The binder, a nanobody, covered a patch of helices and an adjoining loop on a RelB/DinJ family antitoxin of a type II toxin-antitoxin system from Enterobacteriaceae. This surface mixed acidic side chains with aromatic and aliphatic ones.

Target sequence: MMATINVRIDDEIKMTADEVLKNLDVSQTQAITAFYQYIAENKKLPFTALMSFKTQDDLLKTFNDILSEALAIALNLQVWINKSDIIDGKIIQKYYRRLDSYYSSAKEQLNFLESRTKAAQVLNALNKILTVIVDFSNFGYGYEQVKISHPEKKEFESSLFDFENRLKDSL

Starting nanobody: QLQLVESGGGLVQAGGSMRLSCAASRNLRDYRAGWHRQAPGKQRELVAKISSAGIEYADSVKGRFTISRDNTKNTVYLQMNSLKVEDTAVYYCAANRGRSEPAYWGQGTQVTVSS

Structure prediction before any mutation:
Amino acid sequence: MMATINVRIDDEIKMTADEVLKNLDVSQTQAITAFYQYIAENKKLPFTALMSFKTQDDLLKTFNDILSEALAIALNLQVWINKSDIIDGKIIQKYYRRLDSYYSSAKEQLNFLESRTKAAQVLNALNKILTVIVDFSNFGYGYEQVKISHPEKKEFESSLFDFENRLKDSL
Amino acid sequence: QLQLVESGGGLVQAGGSMRLSCAASRNLRDYRAGWHRQAPGKQRELVAKISSAGIEYADSVKGRFTISRDNTKNTVYLQMNSLKVEDTAVYYCAANRGRSEPAYWGQGTQVTVSS
């Protein structure tokens, strides 16, 4: 049993695409089938195809929105760090994983921005925050309680200030 | 994989000095590195570490111990001065790199301080 797909496509877009497919010796059916197979196997759209439907302004806004959420999370972590010199490692790990997830999402978006220099600098600043968190958390040593020294708190504060300023300049 | 081998431990009289070395199987330039110790019947504790925030010491060893690193020799050192009986422990070198890797540990070297 076979299903059908019916779509309406702008005439010029379809004509141009059909000409390219002909030059690649790929039928319309083969191309659409391959696209659906990718989605079915990977449970996601091809990232490149998804990004082609957005303007540069839209992509930059998405990038900045991701990093603005990361800033809010990092500011909340600073509140925890400032409360005490000793903090539950599970709390820090939870914040780290959330921040790392936003970092990864923003890094993927970076590849589709035409003007990348400022955006890369903001992303590098977030990466610095993540590195500082690993440094003071001692995740790899297996300690349940994290003692954060004054120099470590100061380094986190400095990295957060740098990230915040670079993000504001990018907005 | 990173391999770490400690050396330089042994018996020393209180008030004496000793230098521990941790030889790494590769360059430690981008690694966080540190010394930890475990006394009999006690939990392992951080003694000293080198990280992006600089050098940190446990309160019990500040002013007496110095950690240093020679990246050309892939070696981390712990200079221990004014040793006390309570410094008796197995001393471990540890290092890790990146943001999500587990730490690598040496096998440990015994330090015994006699009165």

All structures and outcomes here were computed, and real binding may differ. Residues are numbered sequentially along each chain, without an antibody scheme. Each step was compared with the baseline, the best design up to that point.

The first step, Ala103Ser in CDR3, ranked worse than the start. Alanine had rested against target Tyr141, and the variant could not be placed reliably. A hydroxyl may have been unwelcome at this nonpolar contact.

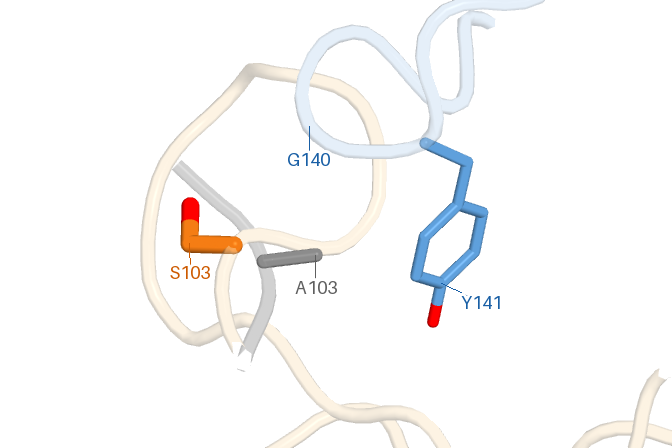
Ala103Ser laid onto the earlier pose near target Gly140 and Tyr141, with the old side chain gray, the new one orange and target residues blue. Only one of the repeated predictions is pictured each time, with dashes for its possible hydrogen bonds; the text goes by what most predictions agree on, which may be fewer bonds.

Ser52Asp/Gly54Tyr/Glu56Thr in CDR2 left predicted binding about the same. The new tyrosine lay against target Pro151 and Glu152, but position 52 lost its hydrogen bonds to target Asp135 and Glu155, and position 56 its bond to target Ser149. Gains and losses may have cancelled.

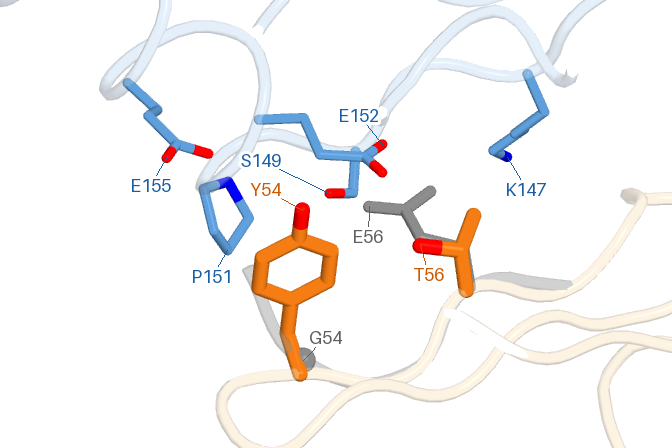
Glu56Thr and Gly54Tyr near target Ser149, Pro151 and Glu152, with the old binder laid onto the new pose.

Ser51Ala/Ala53Met also ranked level with the start. Position 51 gave up a glancing contact with target Asp135, while methionine leaned on target Glu155 instead of Pro151 and Glu152. Binder Ser52 lost its hydrogen bond to that same Glu155.

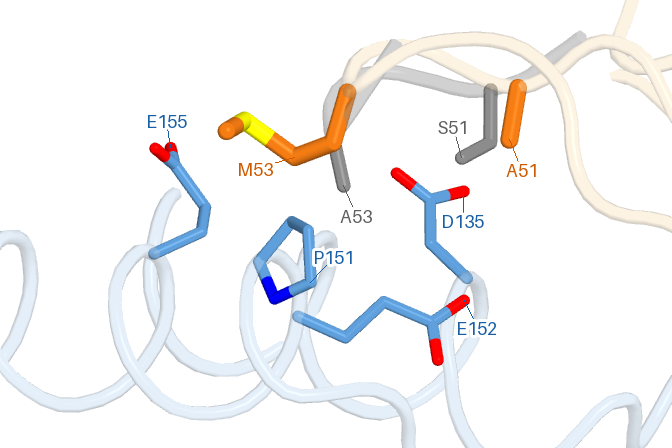
Ala53Met and Ser51Ala beside target Asp135, Pro151, Glu152 and Glu155.

Glu56Asn was predicted to bind better and became the baseline. Asparagine kept the hydrogen bond to target Ser149 and added one to target Glu152, while binder Ala94 gained contact with target Phe139. A neutral amide probably suited this acidic neighbourhood better than another carboxylate.

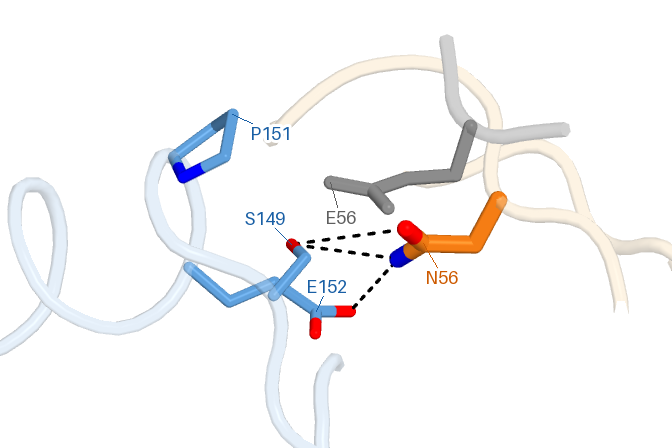
Glu56Asn beside target Ser149, Pro151 and Glu152.

With Arg99Lys/Ser100Asp in CDR3, the design was far less likely to bind, by the model. Arginine had formed a salt bridge with target Asp100, hydrogen-bonded to target Tyr96 and Asn127, and lain along target Tyr103, Leu130, Thr131 and Val134. The serine had no lasting partner. No dependable pose emerged, perhaps because lysine kept the charge without arginine's flat, multiply bonding head, though the two mutations were not separated here.

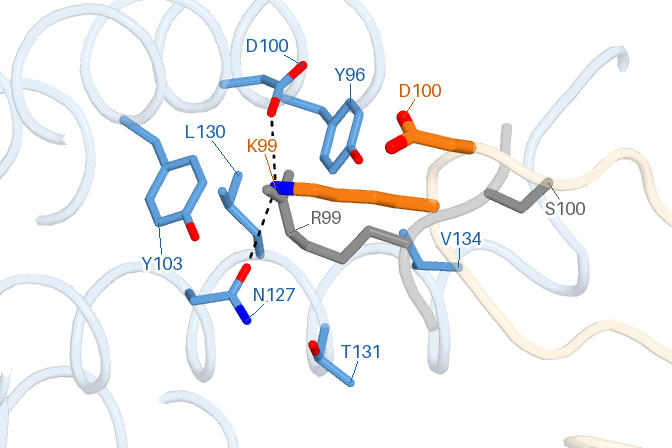
Arg99Lys/Ser100Asp near target Tyr96, Asp100, Asn127 and Val134.

Ala53Arg/Gly98Tyr/Tyr104Ala ranked far worse. Alanine had touched target Glu152, glycine had grazed target Val134, and the original tyrosine had made no stable contact. The model could not settle on a complex, and these few contacts did not explain the loss.

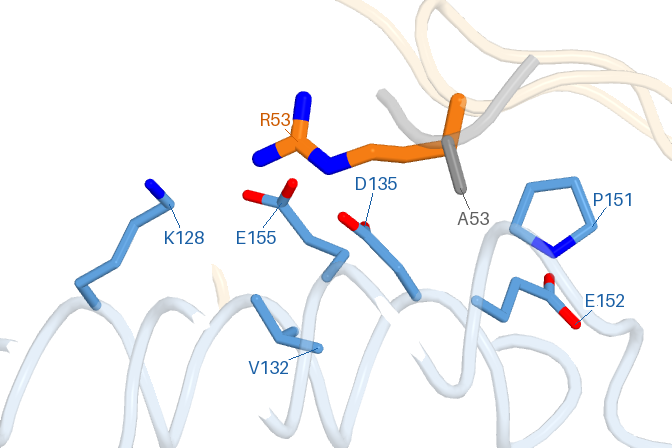
Ala53Arg near target Asp135, Glu152 and Glu155.

The modelled interaction got weaker with Arg32Lys/Asn56Tyr. In CDR1, arginine had paired with target Asp135 and covered Val134 and Phe139. In a shifted pose, lysine still touched target Asp135 but formed its salt bridge with Glu152. Tyrosine lay against target Lys147 and Ser149 without asparagine's hydrogen bonds. Either change could have been responsible.

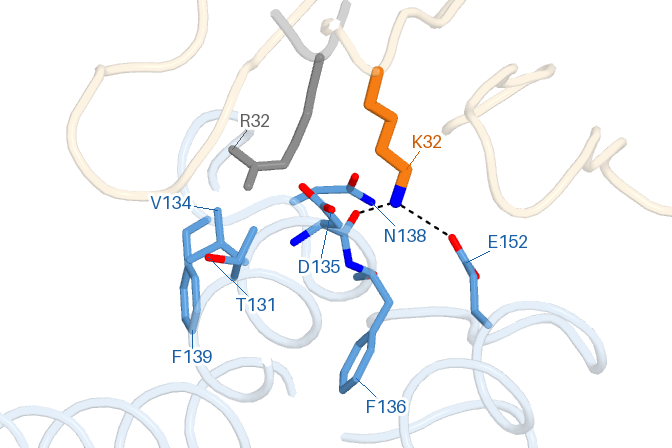
Arg32Lys among target Val134, Asp135, Phe139 and Glu152.

Ala53Asn/Glu101Leu/Pro102Leu was predicted to bind far more tightly, and all three mutations joined the baseline. Asparagine hydrogen-bonded to target Asp135 and Glu155. Where glutamate had only brushed target Phe139, binder Leu101 settled against target Gln93, Tyr96 and Gly140, while binder Leu102 found no regular partner. Trading a negative charge for nonpolar packing plausibly helped, although this step isolated no single mutation.

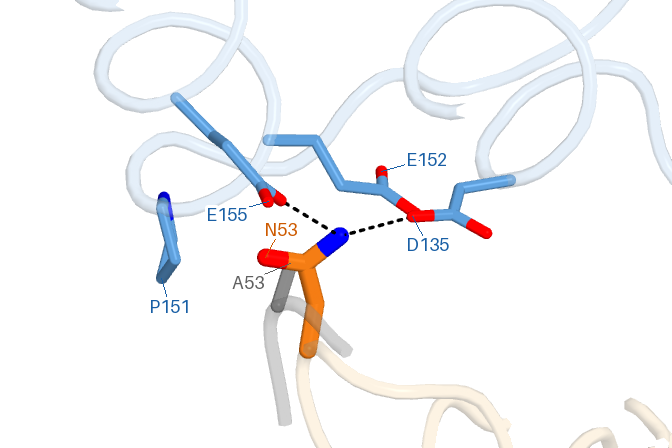
Ala53Asn beside target Asp135, Glu152 and Glu155.

Arg32Met ranked far below this baseline. Methionine still touched target Asp135 but lost the salt bridge to it, along with a hydrogen bond to the backbone of target Thr131 and packing against Val134 and Phe139. The site appeared to need arginine's charged, bonding tip as well as a long chain.

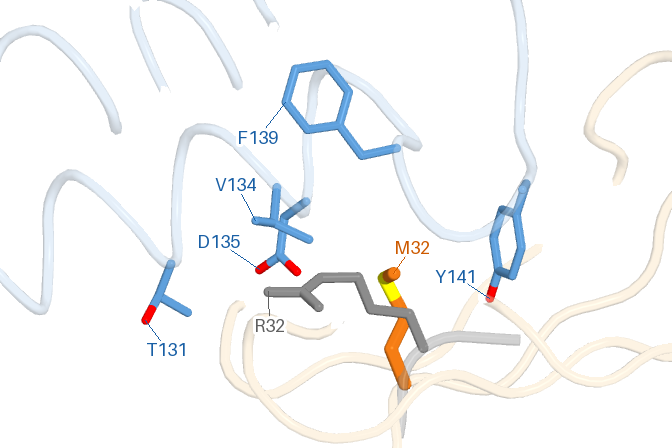
Arg32Met near target Thr131, Val134, Asp135 and Phe139.

The reversion Asn53Ala made little difference to predicted binding, so asparagine stayed. Alanine gave up the hydrogen bonds to target Asp135 and Glu155 and sat against Pro151 and Glu152. This suggested that the earlier large gain came mainly from one or both CDR3 leucines.

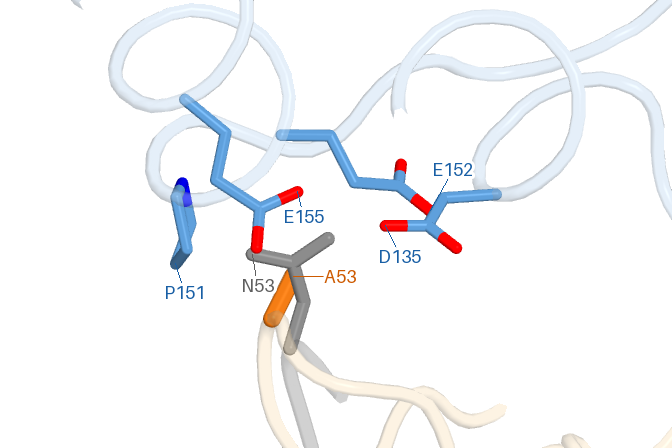
Asn53Ala beside target Asp135, Pro151, Glu152 and Glu155.

Arg99His was predicted to bind more weakly. Histidine preserved the hydrogen bonds to target Tyr96 and Asn127 and the packing against target Tyr103 and Leu130, but not the salt bridge with target Asp100. The shorter, mostly neutral side chain probably fell short for want of that charge pair.

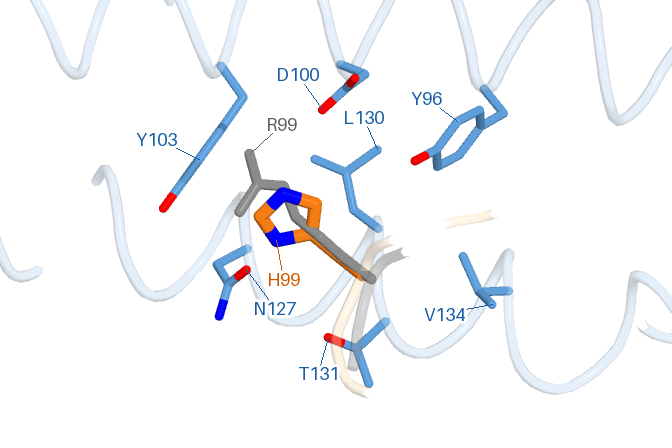
Arg99His among target Tyr96, Asp100, Tyr103 and Asn127.

Ser52Lys/Leu101Trp ranked about even with the baseline and was not kept. Lysine exchanged serine's hydrogen bond to target Asp135 for a salt bridge with Glu155. Tryptophan retained leucine's partners and also reached target Ile92 and Ser137, while binder Lys49 lost its bond to target Asn138. The broader contact brought no net benefit in this combination.

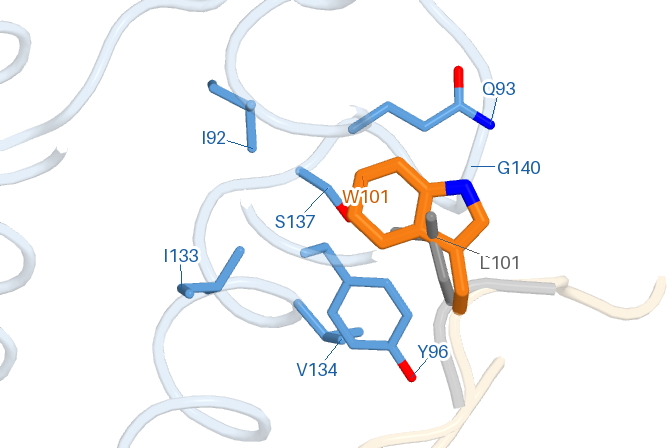
Leu101Trp near target Ile92, Gln93, Tyr96, Ser137 and Gly140.

Lys49Met/Ala94Leu/Arg99Trp made binding far less likely, by the model, and yielded no trustworthy pose. Lysine had paired with target Glu152 and hydrogen-bonded to Asn138 and the Asp135 backbone, alanine had lain against target Phe139, and arginine had paired with target Asp100. Removing two positive charges, adding bulk, or both could have undone the interface.

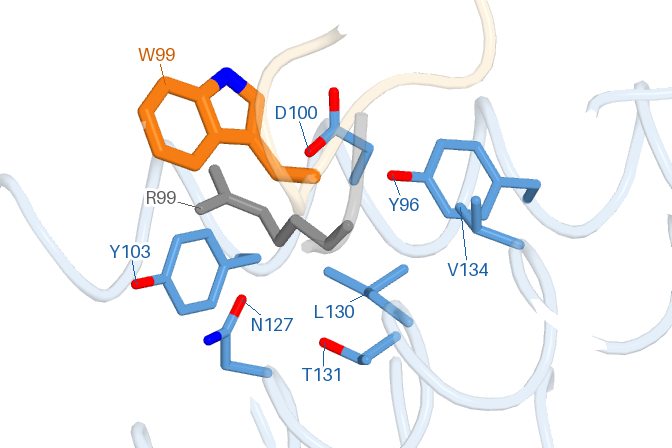
Arg99Trp near target Tyr96, Asp100, Tyr103 and Leu130.

The modelled interaction became far weaker with Gly34Leu/Arg99Ser. Serine kept hydrogen bonds to target Tyr96 and Asn127 but lost the salt bridge with target Asp100. Leucine pressed on target Phe139, which glycine had only skimmed, and binder Lys49 lost contact with that ring. Crowding may have compounded the missing charge.

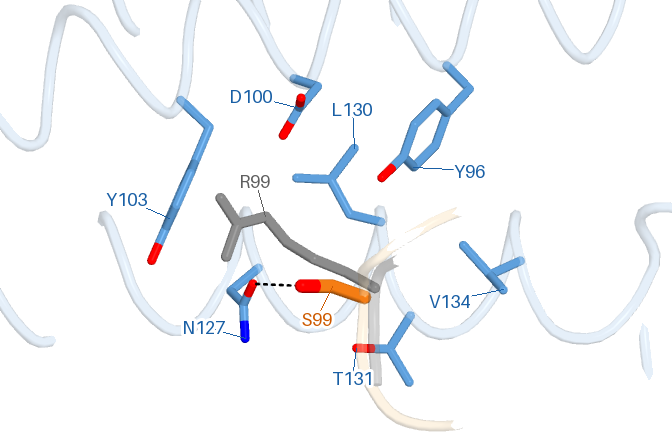
Arg99Ser among target Tyr96, Asp100, Asn127 and Thr131.

Arg99Asp/Ala103Tyr ranked far worse, and its placement was uncertain. Aspartate would have put a negative charge where arginine had paired with target Asp100, and tyrosine a large ring where alanine had fitted against target Phe139. Repulsion and crowding were both plausible.

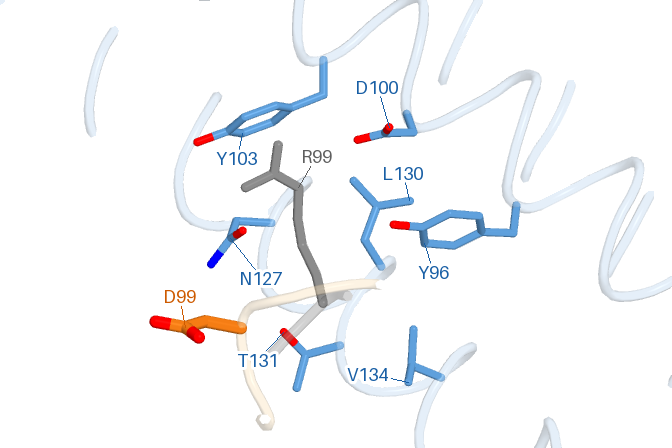
Arg99Asp laid onto the earlier pose near target Tyr96, Asp100 and Asn127.

Ser51Thr/Ser100Asp was predicted to bind better and was carried forward. Threonine lightly touched target Asp135, and the new aspartate, like the serine before it, only grazed target Tyr96 and Val134. Elsewhere, binder His36 and Leu46 gained contacts with target Tyr143, while binder Asn53 lost its bond to target Asp135. Direct contacts did not explain the gain, but the aspartate's presence here pointed to Arg99Lys as the likelier cause of the earlier Arg99Lys/Ser100Asp result.

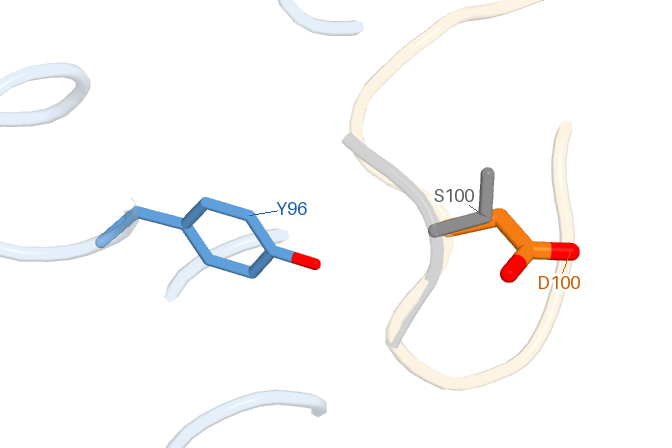
Ser100Asp beside target Tyr96.

This variant was the best overall and ranked far better than the start, with a confidently predicted interface. It carried Ser51Thr/Ala53Asn/Glu56Asn/Ser100Asp/Glu101Leu/Pro102Leu.

Final nanobody: QLQLVESGGGLVQAGGSMRLSCAASRNLRDYRAGWHRQAPGKQRELVAKITSNGINYADSVKGRFTISRDNTKNTVYLQMNSLKVEDTAVYYCAANRGRDLLAYWGQGTQVTVSS

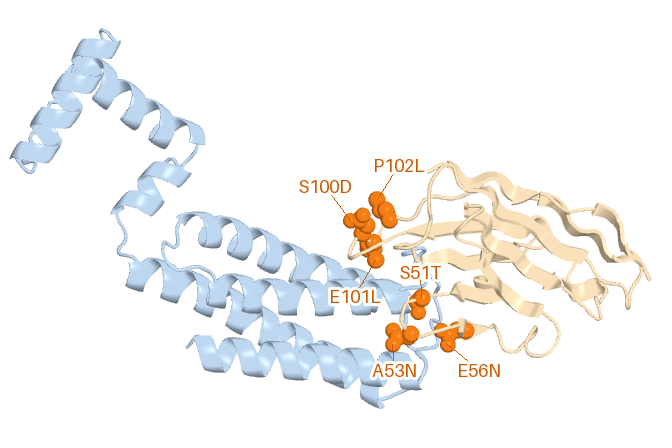
The whole final complex, with the target pale blue, the binder pale orange and side chains that differ from the start as orange spheres.

The predictions favored a binder that met the target's acids with well-placed positive charges: binder Arg32 at target Asp135, binder Arg99 at target Asp100, and binder Lys49 at target Glu152. Single mutations supported both arginines, whereas the lysine was changed only in combination. They also favored a neutral amide over an acid at binder position 56, and a sizeable hydrophobic side chain at 101 against target Tyr96 and Gly140. Binder Ala94 and Ala103 fitted against target Phe139, while framework His36, Arg44, Leu46 and Trp105 covered the target's aromatic loop from Phe139 to Tyr143.

Binder positions 52 and 53 accepted several side chains, and extra contacts there did not reliably improve the ranking. The changes to avoid, by the model, were replacing either arginine, probably even with lysine, and putting a polar group at binder position 103. Added bulk at binder positions 34, 94 and 103, around target Phe139, was also suspect, although it was only tried together with the loss of binder Arg99.